# A nanobody against a Bacteroidota PqqD family protein

The surface covered by the nanobody consisted of a long, exposed loop, with strand residues on one side and part of a helix on the other. It belonged to a PqqD family protein from Bacteroidota, of which the sequence may represent a single domain. Everything said here about binding, structures and outcomes alike, came from computational prediction rather than measurement.

Target sequence: MRILQNCKLRDIAGEKMLIVKSNGKLDFTKVVLMNSSAQLLYNELKDKSFTSADAAALLVNSYGIDAADAVRDSSNWLESMTKAGLITE

Starting nanobody (VHH): QVQLVESGGGLVQAGGSLRLSCAASGSTISNLITGWYRQAPGKQRDFLAVIFPSGSTYYADSVKGRFTISRDNAKNTAYLQMNSLKVEDTAVYYCAARGRYEVFKGYWGQGTQVTVSS

In silico complex, binder last:
């Protein structure tokens, strides 16, 4: 899968998010909230082809967390990205 | 699943104040990204204010300093306090919310009319 670049990374009131390009009007029902883990995944993967396993491995390698937690957290983020239309196969 | 009901709209004179309410059911308001929007006749819906689960808030420049978003977790309700109202604030006001991970699953209220007379 790959990350599409039809979005803008914004910092709004200390909340990091990806905003999908639209008609120029803000709509906070259409943003992807980006905690530090999601920011790491986005920055490392935005220019690559990758698998869900690659995303989980980045979390394990960067934070030393349990593999099951890494799979859960990366899967939740990828689902959000897919629903936002930011993932292509 | 999440339902939102706006109330508190009405007729108010310019310079006046009004508080809108957005009562939520089907989810806990403190877990939602909750925002206020408005739409004047013949115009696109405009963003006004948002409150995040963290409690952080953000405002459109057009209403910053005049409007305040808040929430009451015990009542499961978000509010928009509108001060120093202008005729240009006349619109239908909507609240909208979604869960942190529910991208494009936004829940919208029916809207409440606010009319500001000169």

Residues are numbered sequentially along each chain, not by an antibody scheme. Mutations always refer to the binder.

In the starting model, the binder's framework and CDR2 surrounded target Phe28, and CDR2 also reached target Ile12, Glu15 and Met17. CDR3 hydrogen-bonded to the loop backbone at target Thr29 and Val31 and extended to the helix at Ser80, Lys83 and Ala84. Each design was built on and compared with the template, the best sequence up to that point.

## Around target Phe28

Design 1 combined V50F and S54K in CDR2, and the modelled interface deteriorated. Binder Phe50 touched target Phe28, as valine had, but neighbouring binder Phe52 lost its contact with that ring. Binder Ser54 had hydrogen-bonded to target Glu15, whereas the longer lysine only grazed it, despite the complementary charge. The framework also lost the Asp46 salt bridge to target Lys25 and the Phe47 contact with target Leu26. New contacts with target Ile12, Thr29 and Val31 apparently did not compensate. Crowding and the lost hydrogen bond were both plausible causes, and the starting sequence remained the template.

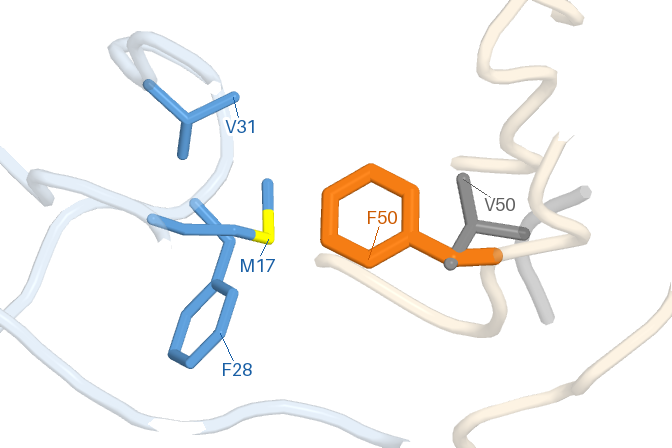
V50F with target Met17, Phe28 and Val31, showing the old side chain in gray, the new one in orange and the target's residues in blue. These views use one predicted model apiece and draw its polar contacts as dashes; the discussion ignores those that don't recur across predictions.

Design 2 carried Y58W in CDR2, which was predicted to be tolerated, with no real gain. Binder Tyr58 had rested against target Ile12 and Phe28. The larger indole kept those partners and reached target Leu26, while binder Phe52 picked up Ile12. This hydrophobic patch seemed to accept either aromatic ring, and the template kept tyrosine.

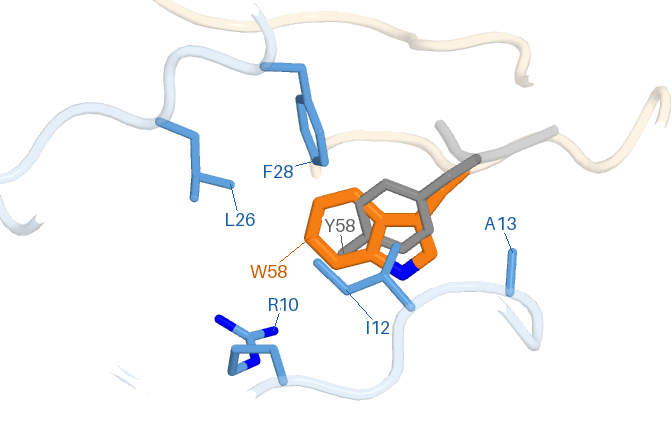
Y58W with target Arg10, Ile12, Ala13, Leu26 and Phe28.

Design 3 paired V50I in CDR2 with F104V in CDR3, and was predicted to destabilize the complex severely. The binder could no longer be placed reliably, so there were no new contacts to interpret. In the template, binder Val50 touched target Phe28, while binder Phe104 lay against target Lys30, Lys83 and Ala84 and shared a backbone hydrogen bond with Thr29. Isoleucine added bulk at one site, and valine put a branch next to that bonded backbone at the other. Either could have been responsible, and neither was kept.

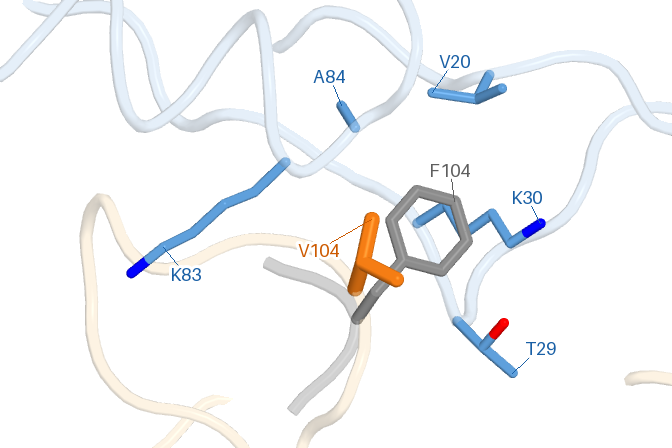
F104V with target Val20, Thr29, Lys30, Lys83 and Ala84.

Design 4 introduced Y58G, and the modelled interface deteriorated sharply, leaving no dependable binding position. Glycine removed the ring that had covered target Ile12 and Phe28, and made the binder's backbone more flexible. Since tryptophan had been tolerated, the likely requirement was a large side chain over this patch. Binder Tyr58 stayed.

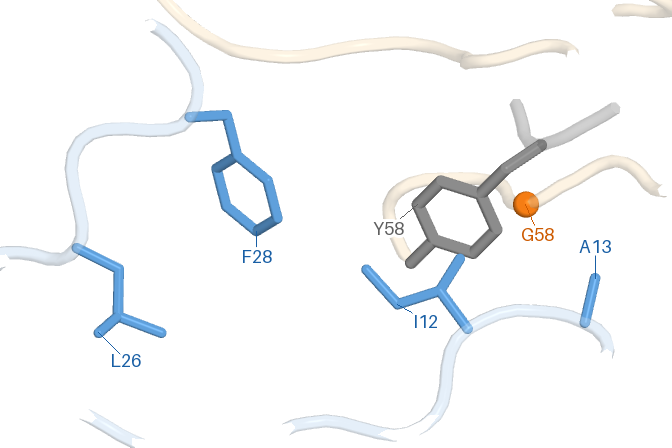
Y58G with target Ile12, Ala13, Leu26 and Phe28.

## From the strand residues to the helix

In design 5, F52V in CDR2 and V103L in CDR3 were together predicted to be highly damaging. The prediction settled on no convincing arrangement of the chains. Binder Phe52 had spanned target Glu15, Met17, Phe28 and Leu33, a reach that valine could hardly match. Binder Val103 had sat against Ser80 and Ala84 of the target helix, where leucine might have been too long. The two effects could not be separated, and the template was unchanged.

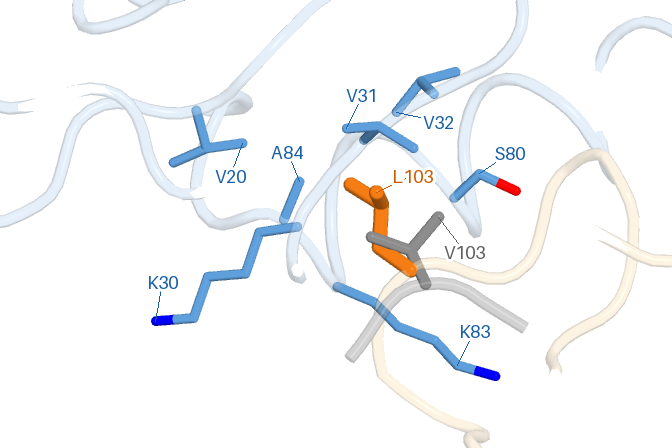
V103L with nearby target residues, including Val32, Ser80, Lys83 and Ala84.

Design 6 made two CDR3 mutations, R98F and G106R, and was predicted to destabilize the complex greatly. No trustworthy interface emerged. Binder Arg98 had donated hydrogen bonds to the backbone of target Thr29 and Val31, which a phenylalanine side chain cannot do. Binder Gly106 had only brushed Thr29, and arginine may not have fitted there. Both mutations were dropped.

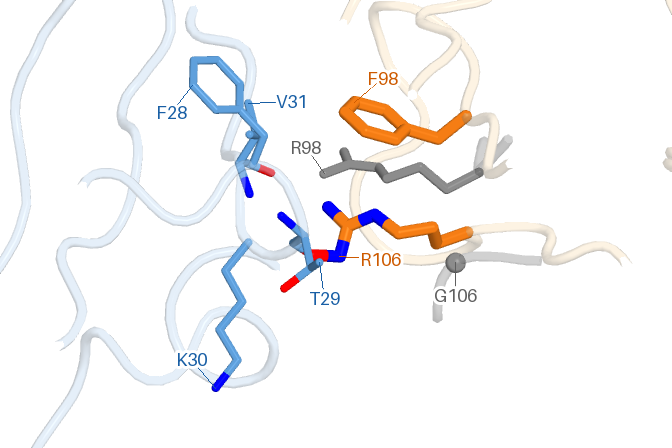
R98F and G106R with target Phe28, Thr29, Lys30 and Val31.

With S54L in CDR2 and R100G in CDR3, design 7 showed a large deterioration of the modelled interface. The binder's position became uncertain. Leucine lacked the hydroxyl through which binder Ser54 had bonded to target Glu15, and glycine removed the side chain that binder Arg100 had laid against target Leu33. Either loss, or a floppier CDR3, might have explained the result. Neither mutation was retained.

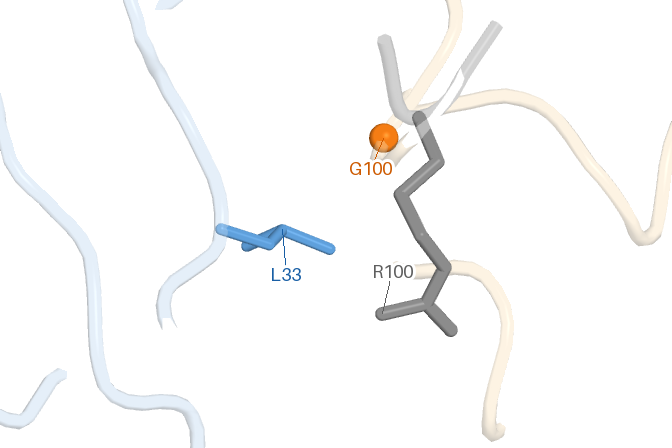
R100G with target Leu33.

## Along the loop at target Thr29

Design 8 contained F104P and G106A in CDR3, a pair predicted to be tolerated without benefit. Proline has no backbone NH, and binder Pro104 lost the hydrogen bond to target Thr29, keeping only Lys83 among the phenylalanine's partners. Binder Val103 also left target Ser80. In exchange, the methyl of binder Ala106 settled against Thr29, and binder Tyr101 made a backbone hydrogen bond to Ser80. Gains and losses may have cancelled, but an aromatic ring at position 104 appeared dispensable. The template did not change.

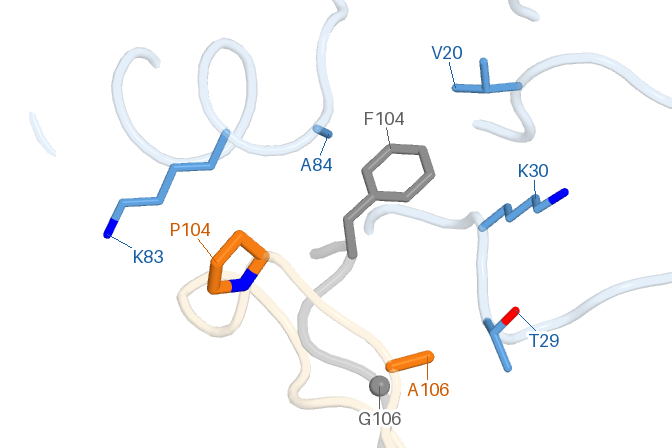
F104P and G106A with target Val20, Thr29, Lys30, Lys83 and Ala84.

Design 9 joined I33L in CDR1 to R98K in CDR3, and the modelled interface was about as good as before. Binder residue 33 switched from target Leu33 to target Phe28. Binder Lys98 still touched target Thr29 and bonded to the Val31 backbone, but lost arginine's hydrogen bond to Thr29, consistent with an amine spanning less backbone than a guanidinium group. Elsewhere, binder Phe104 lost its Thr29 bond but reached target Val20, and binder Ser56 bonded to target Glu15. Neither mutation was carried forward.

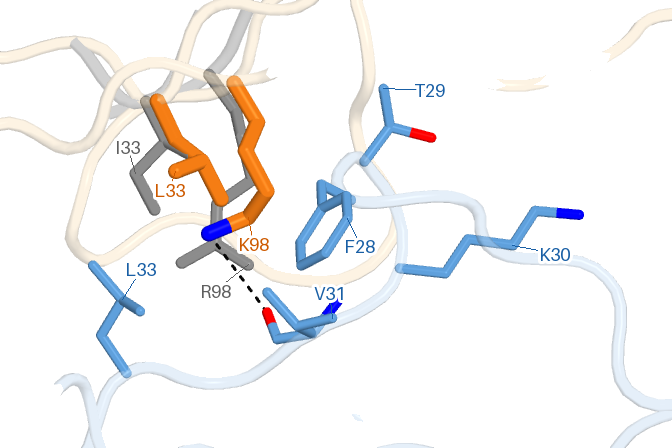
R98K and I33L with target Phe28, Thr29, Lys30, Val31 and Leu33.

The single mutation of design 10, G106F, was predicted to be severely damaging. No credible complex was obtained. Binder Gly106 had lain at the edge of target Thr29, and alanine had been accommodated there in design 8, so the space probably admitted a methyl but not a ring. The same limit might have affected arginine in design 6. The template kept glycine.

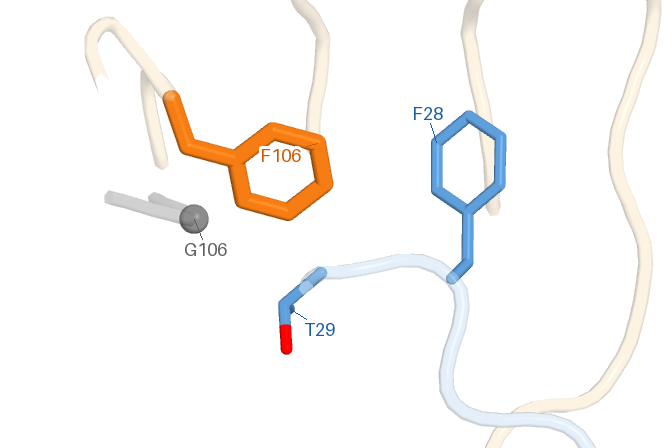
G106F with target Phe28 and Thr29.

Design 11 carried F104N, which was predicted to stabilize the complex. Binder Asn104 preserved the backbone hydrogen bond with target Thr29. It gave up the ring's contacts with target Lys30, Lys83 and Ala84, and instead hydrogen-bonded to the Lys83 backbone. A small amide linking loop and helix seemed to suit this lysine-flanked site better than a hydrophobic ring. As the only mutation, F104N could be credited with the gain, and this design became the template.

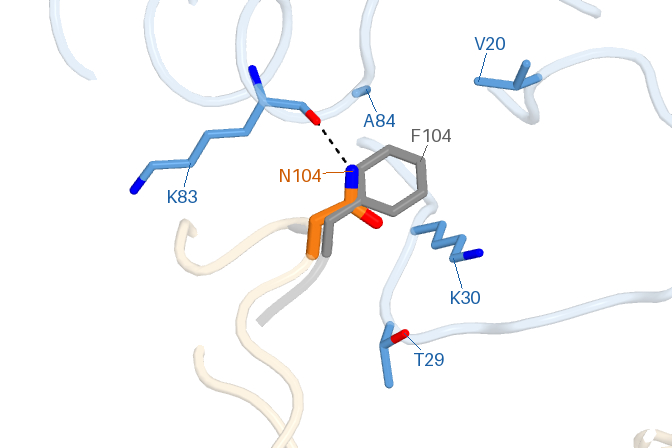
F104N with target Val20, Thr29, Lys30, Lys83 and Ala84.

Design 12 combined R98K and R100P in CDR3 and was predicted to be roughly neutral. Binder Lys98 again kept the bond to target Val31 but not the one to Thr29. Binder Pro100 maintained arginine's contact with target Leu33 and added a backbone hydrogen bond to it, and binder Tyr101 also reached Leu33. Contacts with target Ala13, Asp27 and Ser80 were lost. Position 100 thus did not appear to demand a positive charge. The template remained design 11.

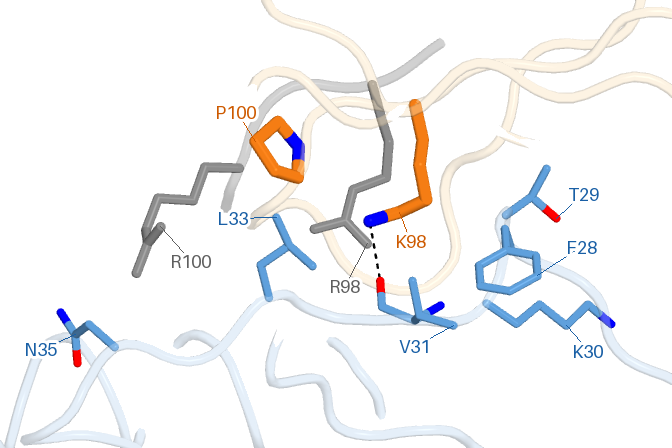
R98K and R100P with target Phe28, Thr29, Lys30, Val31, Leu33 and Asn35.

## CDR2 and CDR3 across the site

For design 13, P53D in CDR2 and G106A in CDR3 were jointly predicted to be advantageous. Binder Ala106 rested on target Thr29, which glycine had hardly reached. Binder Pro53 had had no consistent partner, and the aspartate sat near target Glu15, ordinarily a repulsive arrangement. However, binder Arg100 now formed a salt bridge with Glu15, perhaps offsetting the repulsion. Hydrogen bonds from binder Ser56 to target Ala13 and from binder Arg98 to target Thr29 disappeared. Neither mutation was tested alone, and both entered the template.

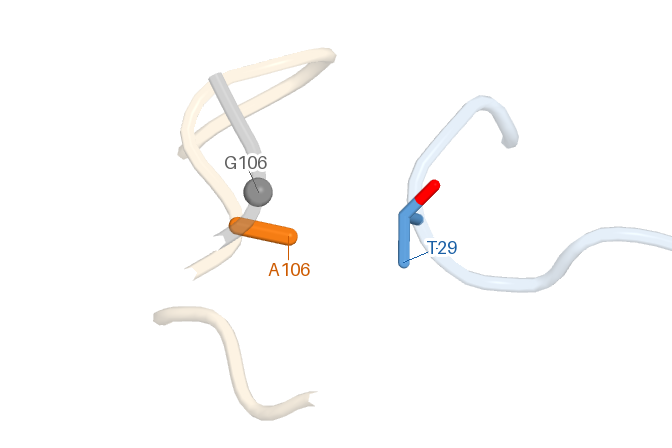
G106A with target Thr29.

Design 14 added T57I in CDR2 and G99Y in CDR3, and the modelled interface improved. Direct contacts did not explain this: binder Ile57 only skimmed target Ala13, like the threonine before it, and position 99 had no stable partner as either glycine or tyrosine. Nearby, binder Ser56 touched Ala13 and regained its bond to that backbone, binder Tyr101 met target Leu33, and binder Asp53 was no longer close to target Glu15. The mutations may have acted by reshaping the loops. Both were carried forward.

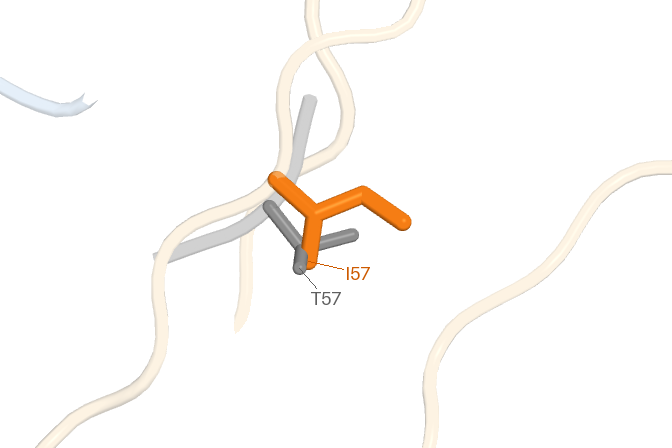
T57I, with no target residue near enough to be drawn.

Design 15, with V103E and A106L in CDR3, was predicted to be strongly damaging. In this template, binder Val103 nestled among target Val32, Ser80, Lys83 and Ala84. Glutamate stayed against Val32 and Ser80, hydrogen-bonding to the latter, but lost Lys83 and Ala84. Binder Leu106 still touched target Thr29, while binder Arg98 no longer lay against it. The bond from binder Tyr37 to target Phe28 and the contact of binder Ile33 with target Leu33 also vanished, although binder Ser56 gained a bond to target Glu15. A charge in a partly hydrophobic niche and excess bulk at position 106 were both possible causes. Neither mutation was adopted.

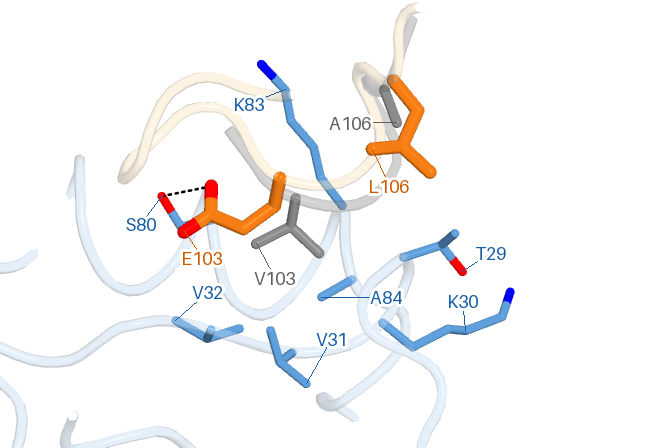
V103E and A106L with nearby target residues, including Thr29, Val32, Ser80, Lys83 and Ala84.

Design 16 brought together R98K and V103F in CDR3, and was predicted to destabilize the complex substantially. Binder Arg98 had by now bonded to the backbone of target Phe28, Thr29 and Val31, of which lysine kept only the Val31 bond. Binder Phe103 touched target Val32 and Ala84 but lost Ser80 and Lys83, and adjacent binder Asn104 lost its bond to Thr29. The earlier tolerance of lysine cast suspicion on the bulky ring, although arginine may have mattered more in this template. Both mutations were discarded.

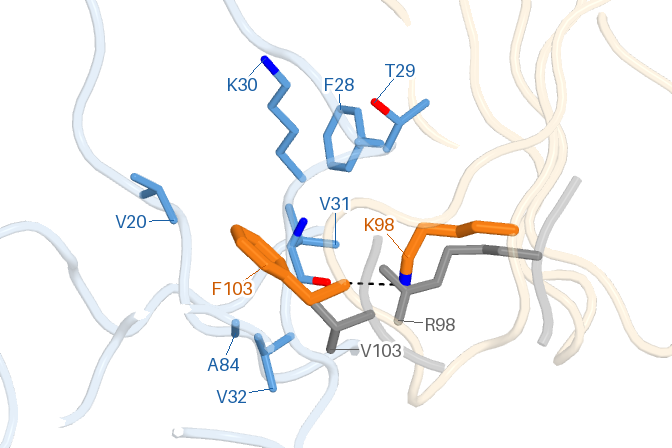
V103F and R98K with nearby target residues, including Phe28, Thr29, Val31, Val32 and Ala84.

## The resulting complex

Design 14 was the best overall, carrying P53D, T57I, G99Y, F104N and G106A. Its interface was modelled with confidence and was predicted to be far better than the starting one.

Final nanobody: QVQLVESGGGLVQAGGSLRLSCAASGSTISNLITGWYRQAPGKQRDFLAVIFDSGSIYYADSVKGRFTISRDNAKNTAYLQMNSLKVEDTAVYYCAARYRYEVNKAYWGQGTQVTVSS

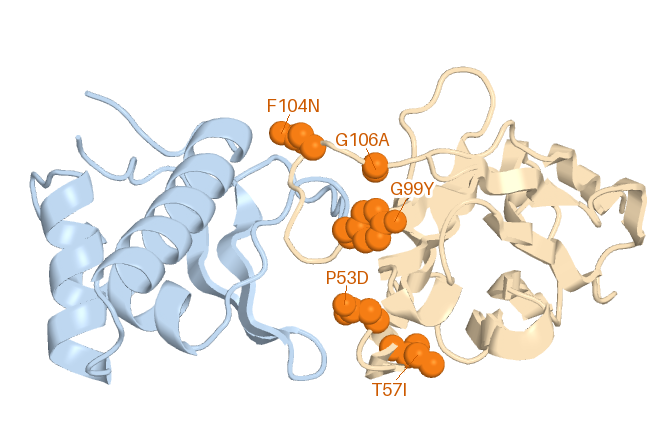
The whole final complex, with the target in pale blue, the binder in pale orange and the side chains that differ from the start as orange spheres.

## What the target wants from a binder

The predictions favored a hydrophobic cradle for target Phe28, formed by binder Phe47, Val50, Phe52 and Tyr58. Position 58 accepted tyrosine or tryptophan but not glycine, and designs that enlarged Val50 or shrank Phe52 fared worse, though always with a second mutation.

Along the target loop, the models favored hydrogen bonds to the backbone, supplied by binder Tyr37, Arg98 and Asn104. Asparagine at 104, which also reached the target helix, was the only gain traced to a single mutation. Lysine could sometimes stand in at 98. Beside target Thr29, binder position 106 suited glycine or alanine, and every design with a larger residue there scored far worse in the predictions. Against the helix, compact valine at binder position 103 was preferred to designs containing leucine, glutamate or phenylalanine, again without isolated tests.

At the edges, the best model met target Glu15 with binder Ser54 and Arg100, target Lys25 with binder Asp46, and target Leu33 with binder Ile33, Arg100 and Tyr101. It also included binder Asp53, Ile57 and Tyr99, whose roles were indirect at most. Overall, the predictions favored keeping the cover over target Phe28, satisfying the loop's exposed backbone, and avoiding bulk at binder positions 103 and 106.